# Fitting a minibinder to a winged helix-turn-helix regulator

This site asks a binder to cover small hydrophobic side chains while accommodating the arginines, lysine and histidines around them. The target is a winged helix-turn-helix transcriptional regulator from Actinomycetes, possibly one domain of it, and the binder has 87 residues. All structures and effects described here come from a prediction model and may not reflect real binding.

Target sequence: MTDLTPEPAAVPDLDLPTEAQVVVAVTTLALLADPTRLRVLWLLARGDREVSALSALTGASASATSQHLAKLRLAGLVSMRKDGRSHVYSARGAHVRALVDEALYYADHRVSGEPDHQ

Starting binder: DRASSAEEEVNIAIALAAFLSSDDNDNEAFLEQLAQALDLVKQKGLSAEELRIVKRQLRELASEFSDDPEIRRRFLRVIRKAFRKYQ

Here is the predicted structure of the unmutated complex.
Amino acid sequence: MTDLTPEPAAVPDLDLPTEAQVVVAVTTLALLADPTRLRVLWLLARGDREVSALSALTGASASATSQHLAKLRLAGLVSMRKDGRSHVYSARGAHVRALVDEALYYADHRVSGEPDHQ
Amino acid sequence: DRASSAEEEVNIAIALAAFLSSDDNDNEAFLEQLAQALDLVKQKGLSAEELRIVKRQLRELASEFSDDPEIRRRFLRVIRKAFRKYQ
């Protein structure tokens, strides 16, 4: 029978993630687990864009795109600035790009990896 | 009106985690879920400054949320109700 009680803090070679780290990581992964949000983040990692451009490039409606951006911004994955009357969105830092790129690199390897057994 | 700290941003994300992880919806359902989430935010122990940051971010988002002026007004109403004096 497996004891679900956490191990004592005196296990010096293990640095378990904190509860806050786990909640943030799980929330971030949940946001990436949507095809449109994944595409939005990929596009923003490669250039700042307005809602209309993101809507056109992803094929999502303006409404869905705005909802995705609202959640991404509140989660701290994107930022927004005003440029005249426009609102311009950016990916929030190099770690967001790295996270999205690694997920897609893994997927590409699985889908179209080296054909060494064809 | 100062730049938010990383700690403040993390606390906001944690307080809103259930809303952020919720299913995608039409605009009406999105605004209702947001209203429900904001009602709970003060109960989750966010500081006055963290609440101000959330309010500012939401007001900026509302201006680009929809081409439909009625939907934008509904968004602003959700914000005003959530950040009105608690009584």

Each candidate adds mutations to the best binder so far, called the parent sequence.

## 1. D23H + E60S + L61M

Following D23H + E60S + L61M, the target is predicted to be bound far worse than by the parent sequence. In the parent, loop residue D23 grazes target K71, while on helix 3, E60 forms a salt bridge with target R73 and L61 rests against target A70 and R73. The candidate has no reliable pose, so no single mutation can be blamed.

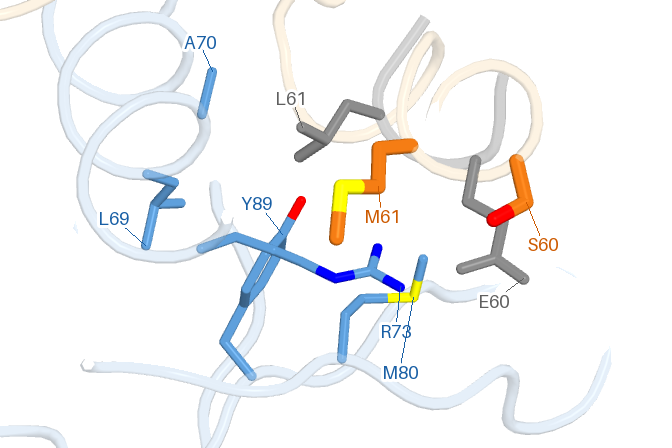
L61M and E60S laid onto the parent's pose near target A70, R73 and M80, with old side chains gray, new ones orange and target residues blue. In every panel, a dashed line is a polar contact in that particular model; the description keeps to bonds found in a majority of the models.

## 2. S21L + F30I

S21L + F30I makes the predicted interaction much weaker. Binder S21, ending helix 1, lies at the edge of target T27 and A30, and binder F30, on helix 2, lies against target Q67 and K71. Added bulk at 21 or a lost ring at 30 could matter, but the new placement is too uncertain to tell.

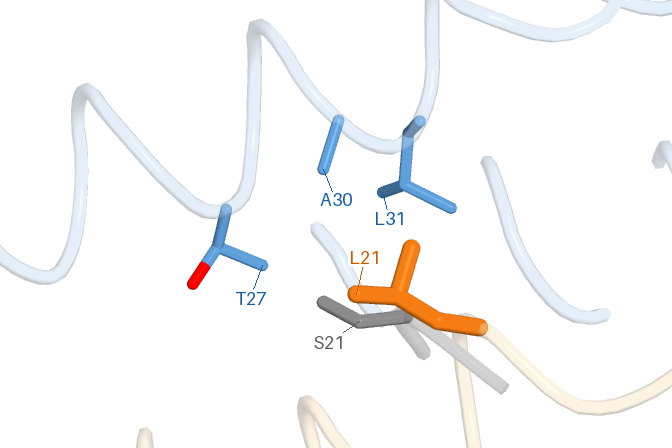
S21L beside target T27, A30 and L31.

## 3. E9S + F30L

Our model suggests that E9S + F30L greatly hinders recognition, leaving no dependable pose. Serine cannot reproduce the salt bridge from binder E9, on helix 1, to target R92, and leucine lacks the flat face of binder F30.

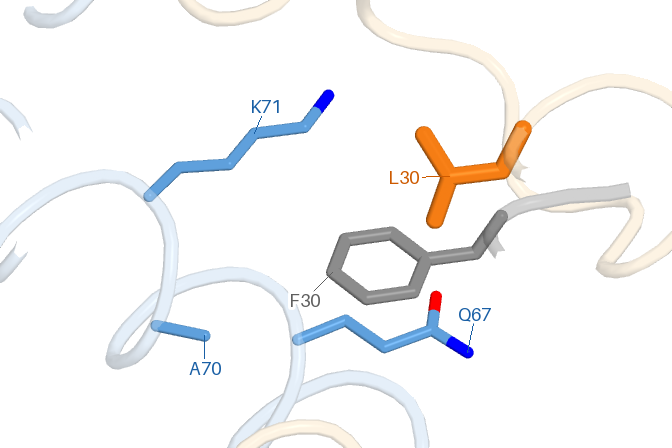
F30L beside target Q67, A70 and K71.

## 4. I12Y + D24F + L58V

With I12Y + D24F + L58V, binding is expected to be far worse, and the complex is unresolved. D24F removes a loop carboxylate paired with target R37. The other mutations alter two neighbors of target L74, enlarging a marginal one and shortening one that packs against it.

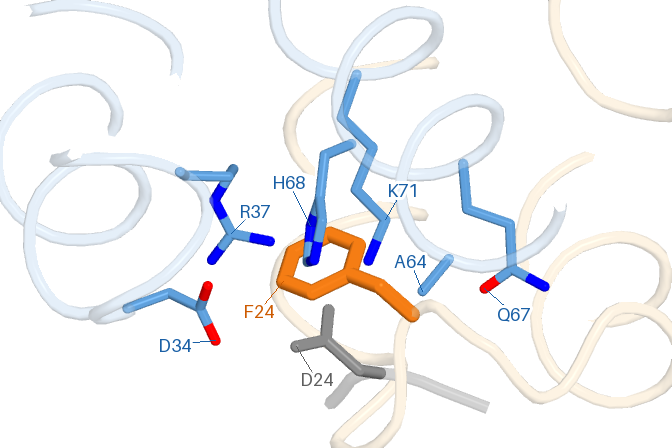
D24F laid onto the parent's pose near target D34, R37, H68 and K71.

## 5. N25T + V41I + E64D

Relative to the parent sequence, N25T + V41I + E64D makes the modelled interaction stronger, and all three are carried forward. On helix 3, the shorter D64 keeps hydrogen bonds to target S66 and H87, gives up packing on target V51, and adds packing and a hydrogen bond with target Y89. Binder T25 preserves a backbone hydrogen bond to target Q67, and binder I41 makes no lasting contact. E64D is the likeliest contributor, though it is not isolated.

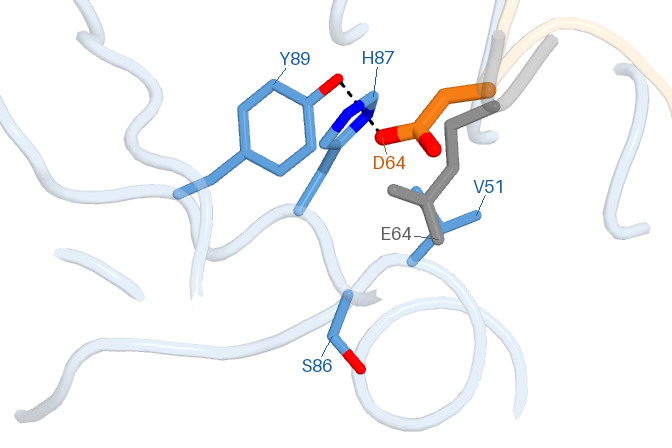
E64D beside target V51, H87 and Y89.

## 6. I14F + S21A + D26S

The model suggests that I14F + S21A + D26S strongly hinders recognition. Binder I14, on helix 1, covers target A20, V23 and V24, whereas phenylalanine reaches only V23, perhaps fitting this patch less well. The other two positions remain peripheral, but binder D24 loses its salt bridges to target R37 and K71.

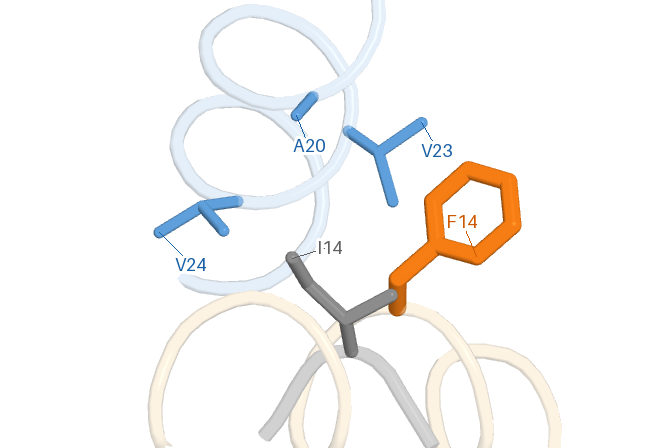
I14F beside target A20, V23 and V24.

## 7. D23A + F30L

Following D23A + F30L, predicted binding is far worse, with no trustworthy pose. The binder loses both a negative charge near target K71 and the ring lying against it. Both positions have appeared in earlier setbacks, and their effects remain entangled.

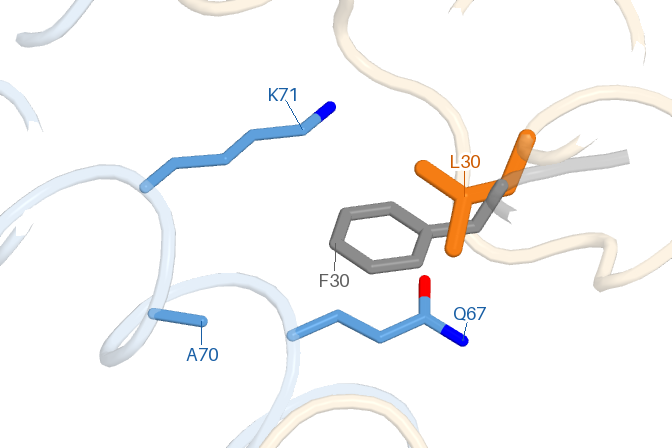
F30L near target Q67, A70 and K71.

## 8. I12L + F19K + D24E

I12L + F19K + D24E makes the computed interaction much weaker, and no clear pose emerges. I12L is a mild change near target L74, but F19K puts a positive charge where a ring meets target K71. D24E lengthens an acid that bridges target R37 and K71 close to target D34. Repulsion is plausible at either 19 or 24.

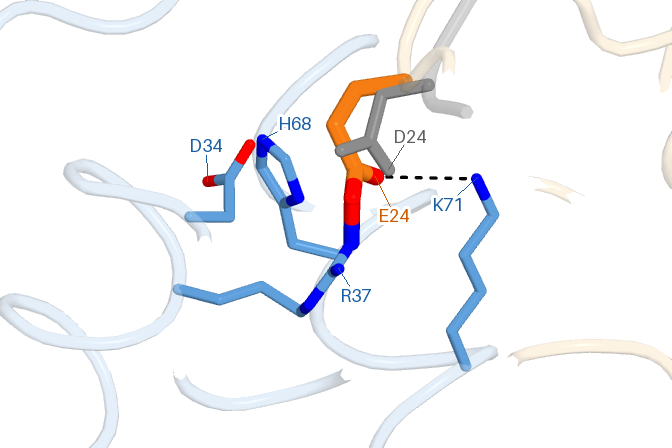
D24E among target D34, R37, H68 and K71.

## 9. N27D + L61M

Our model suggests that N27D + L61M enhances recognition, and the pair joins the parent sequence. Binder D27, on helix 2, retains the hydrogen bonds to target S63 and Q67. Binder M61 still contacts target A70 and R73 but trades L74 for L69 and Y89, suggesting that a flexible chain reaches further into this site. Binder Q57 also gains a backbone hydrogen bond to target R73. Credit belongs to the pair.

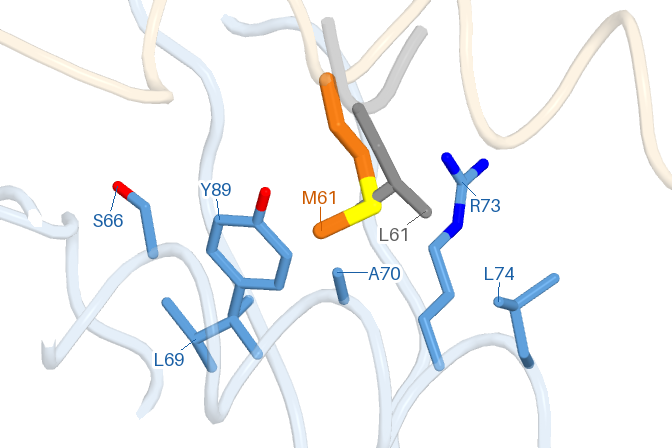
L61M among target L69, A70, R73, L74 and Y89.

## 10. A6E + D23H + S66P

After A6E + D23H + S66P, the target is expected to be bound far worse. Binder E6 makes no stable contact, but H23 hydrogen bonds to target D34 and P66 meets target H87. The pose shifts, and helix 1 loses contacts with target A20, T27 and R92, which may outweigh those gains.

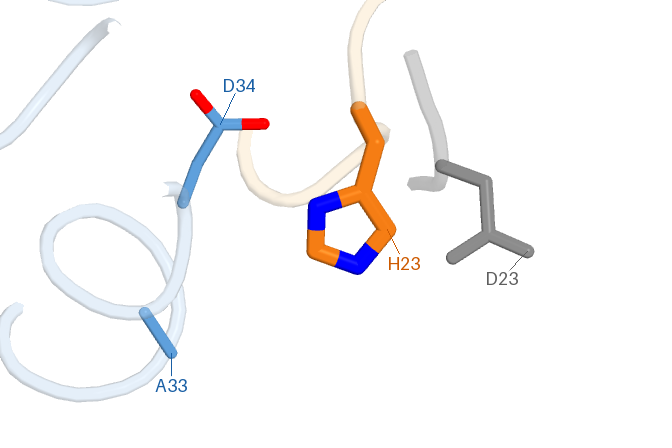
D23H beside target A33 and D34.

## 11. D23H + S63E

Relative to the parent sequence, D23H + S63E makes the predicted interaction much weaker. Binder H23 only grazes target K71, as aspartate does, while binder E63, on helix 3, now leans on target H87. Backbone hydrogen bonds from binder Q57 to target R73 and binder E60 to target H87 disappear, hinting that this helix sits less well.

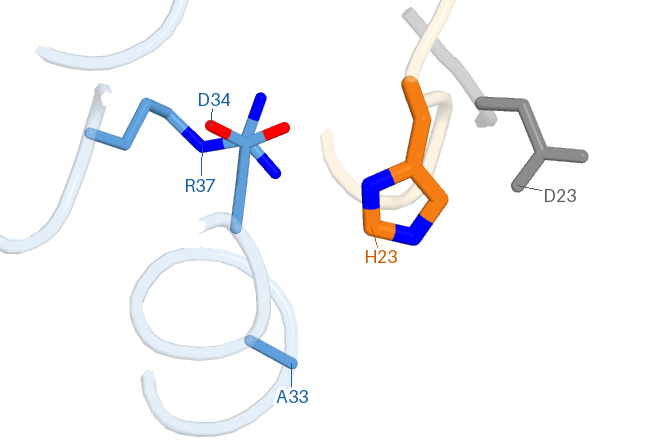
D23H near target A33, D34 and R37.

## 12. E50T + S63E

The model indicates that E50T + S63E severely hinders recognition. Binder position 50 has no consistent target contact in either form. Binder E63 gains a salt bridge to target K82 and a hydrogen bond to target H87, but binder E60 loses its backbone bond to H87 and binder D24 loses its grip on target H68 and K71. The new bonds may come at the expense of existing ones.

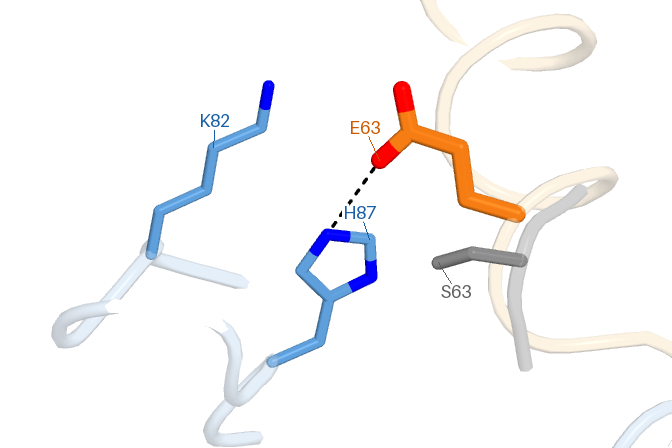
S63E beside target K82 and H87.

## 13. V10I + D23H

Following V10I + D23H, modelled binding is far worse. Binder V10, on helix 1, only skims target V24, and binder D23 only skims target K71. These slight contacts do not explain why the candidate lacks a credible pose.

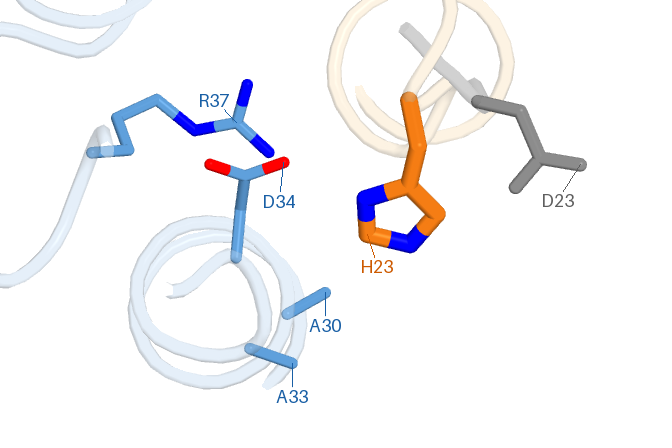
D23H near target A30, A33, D34 and R37.

## 14. F30M + Q57D

F30M + Q57D makes the expected interaction much weaker. Binder M30 touches target Q67 and K71, so packing survives there. Binder D57, however, loses glutamine's packing and backbone hydrogen bond with target R73, forming no salt bridge despite its charge. Binder D27 also loses its bond to target S63.

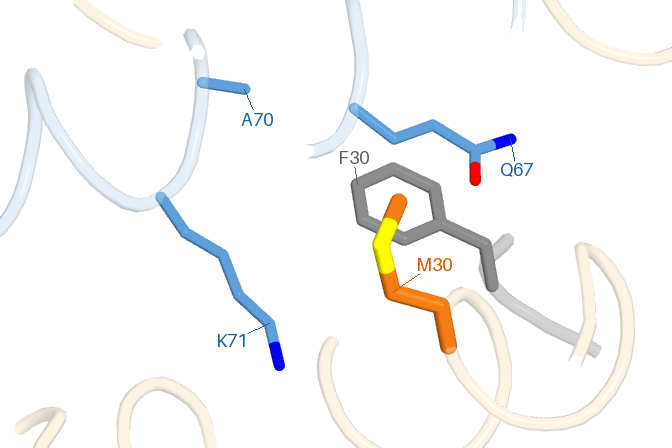
F30M beside target Q67, A70 and K71.

## 15. A13T + E60S

Our model suggests that A13T + E60S enhances recognition, and both are kept. On helix 1, T13 turns a glancing contact into packing on target T27 and a hydrogen bond to the backbone of target A75, as suits a side chain with both a methyl and a hydroxyl. Binder S60 replaces the salt bridge to target R73 with a hydrogen bond and releases target M80 and H87.

E60S and L61M are now both in the parent sequence, which points to D23H as the likely problem in candidate 1, although the background differs.

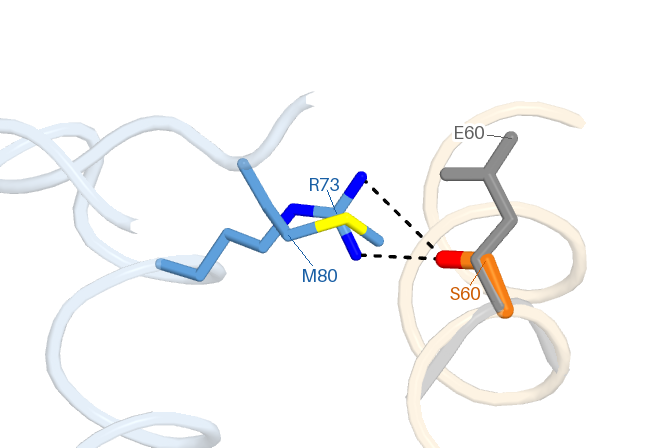
E60S beside target R73 and M80.

## 16. V10I + D23H

With V10I + D23H on the updated parent sequence, predicted binding is again far worse and the pose is undefined. The changes at binder positions 13 and 60 do not rescue this pair, whose effect remains unexplained by its faint original contacts with target V24 and K71.

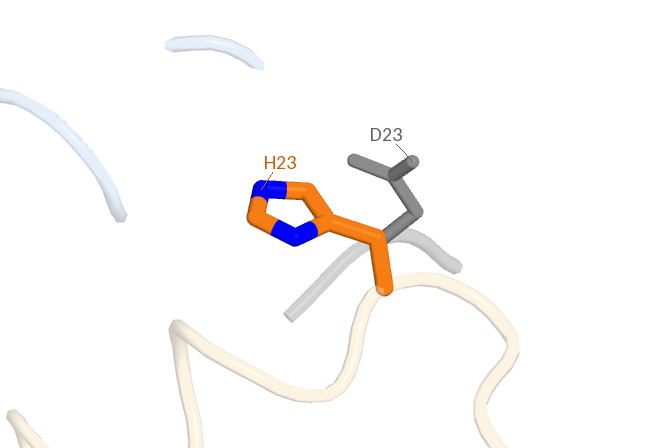
D23H, with no target residue close enough to be drawn.

## 17. V10I + S63E

Relative to the parent sequence, V10I + S63E makes the computed interaction weaker. Binder I10 remains marginal at target V24. Binder E63 again pairs with target K82, while binder Q57 loses its backbone bond to target R73 and binder M61 slips from target L69 toward L74. The setback is smaller than with V10I + D23H, further implicating the histidine.

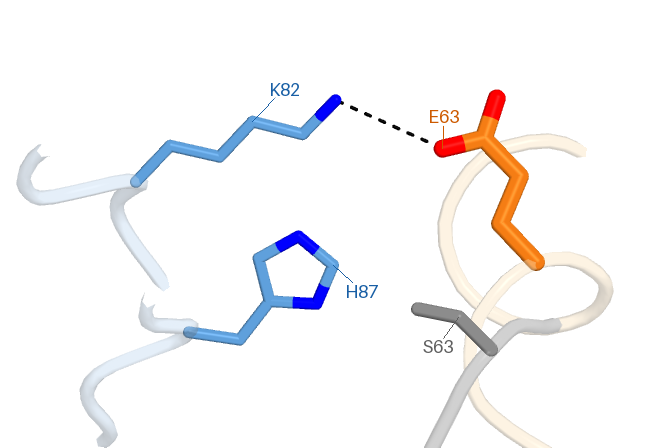
S63E near target K82 and H87.

## What the target wants

The best design is candidate 15, carrying A13T + N25T + N27D + V41I + E60S + L61M + E64D. It is predicted to bind far better than the start, with a confidently modelled interface.

Final binder: DRASSAEEEVNITIALAAFLSSDDTDDEAFLEQLAQALDLIKQKGLSAEELRIVKRQLRSMASDFSDDPEIRRRFLRVIRKAFRKYQ

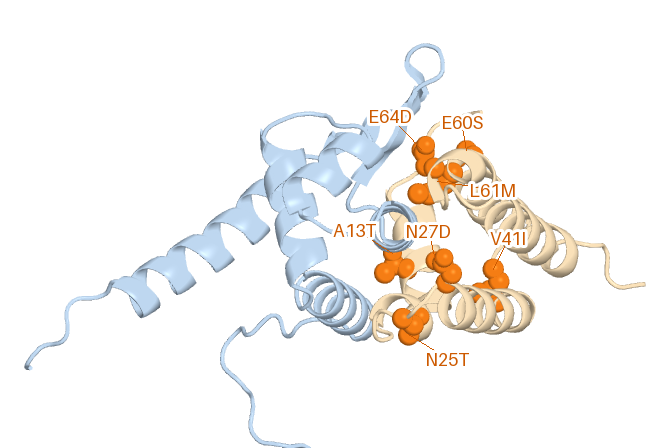
The final complex, with the target pale blue, the binder pale orange and side chains that differ from the start as orange spheres.

On binder helix 1, the predictions favor threonine at 13 against target T27 and A75, isoleucine at 14 over target A20, V23 and V24, and glutamate at 9 for target R92. Hydrophobic binder residues L16, F19, L20 and L58 cover target K71, L74 and A75 between them. In the loop and helix 2, the favored residues are aspartate at 24 for target R37, aspartate at 27 for target S63 and Q67, and phenylalanine at 30 against Q67. On helix 3, they are neutral polar Q57 and S60 at target R73, flexible M61 against target L69, A70 and Y89, and short acidic D64 at target H87 and Y89, with binder F65 resting on target S66 and Q67.

The predictions argue against replacing binder D23, D24 or F30, and against glutamate at 63 despite the salt bridge it can form. Every candidate with one of these changes fares worse, although none was tested alone.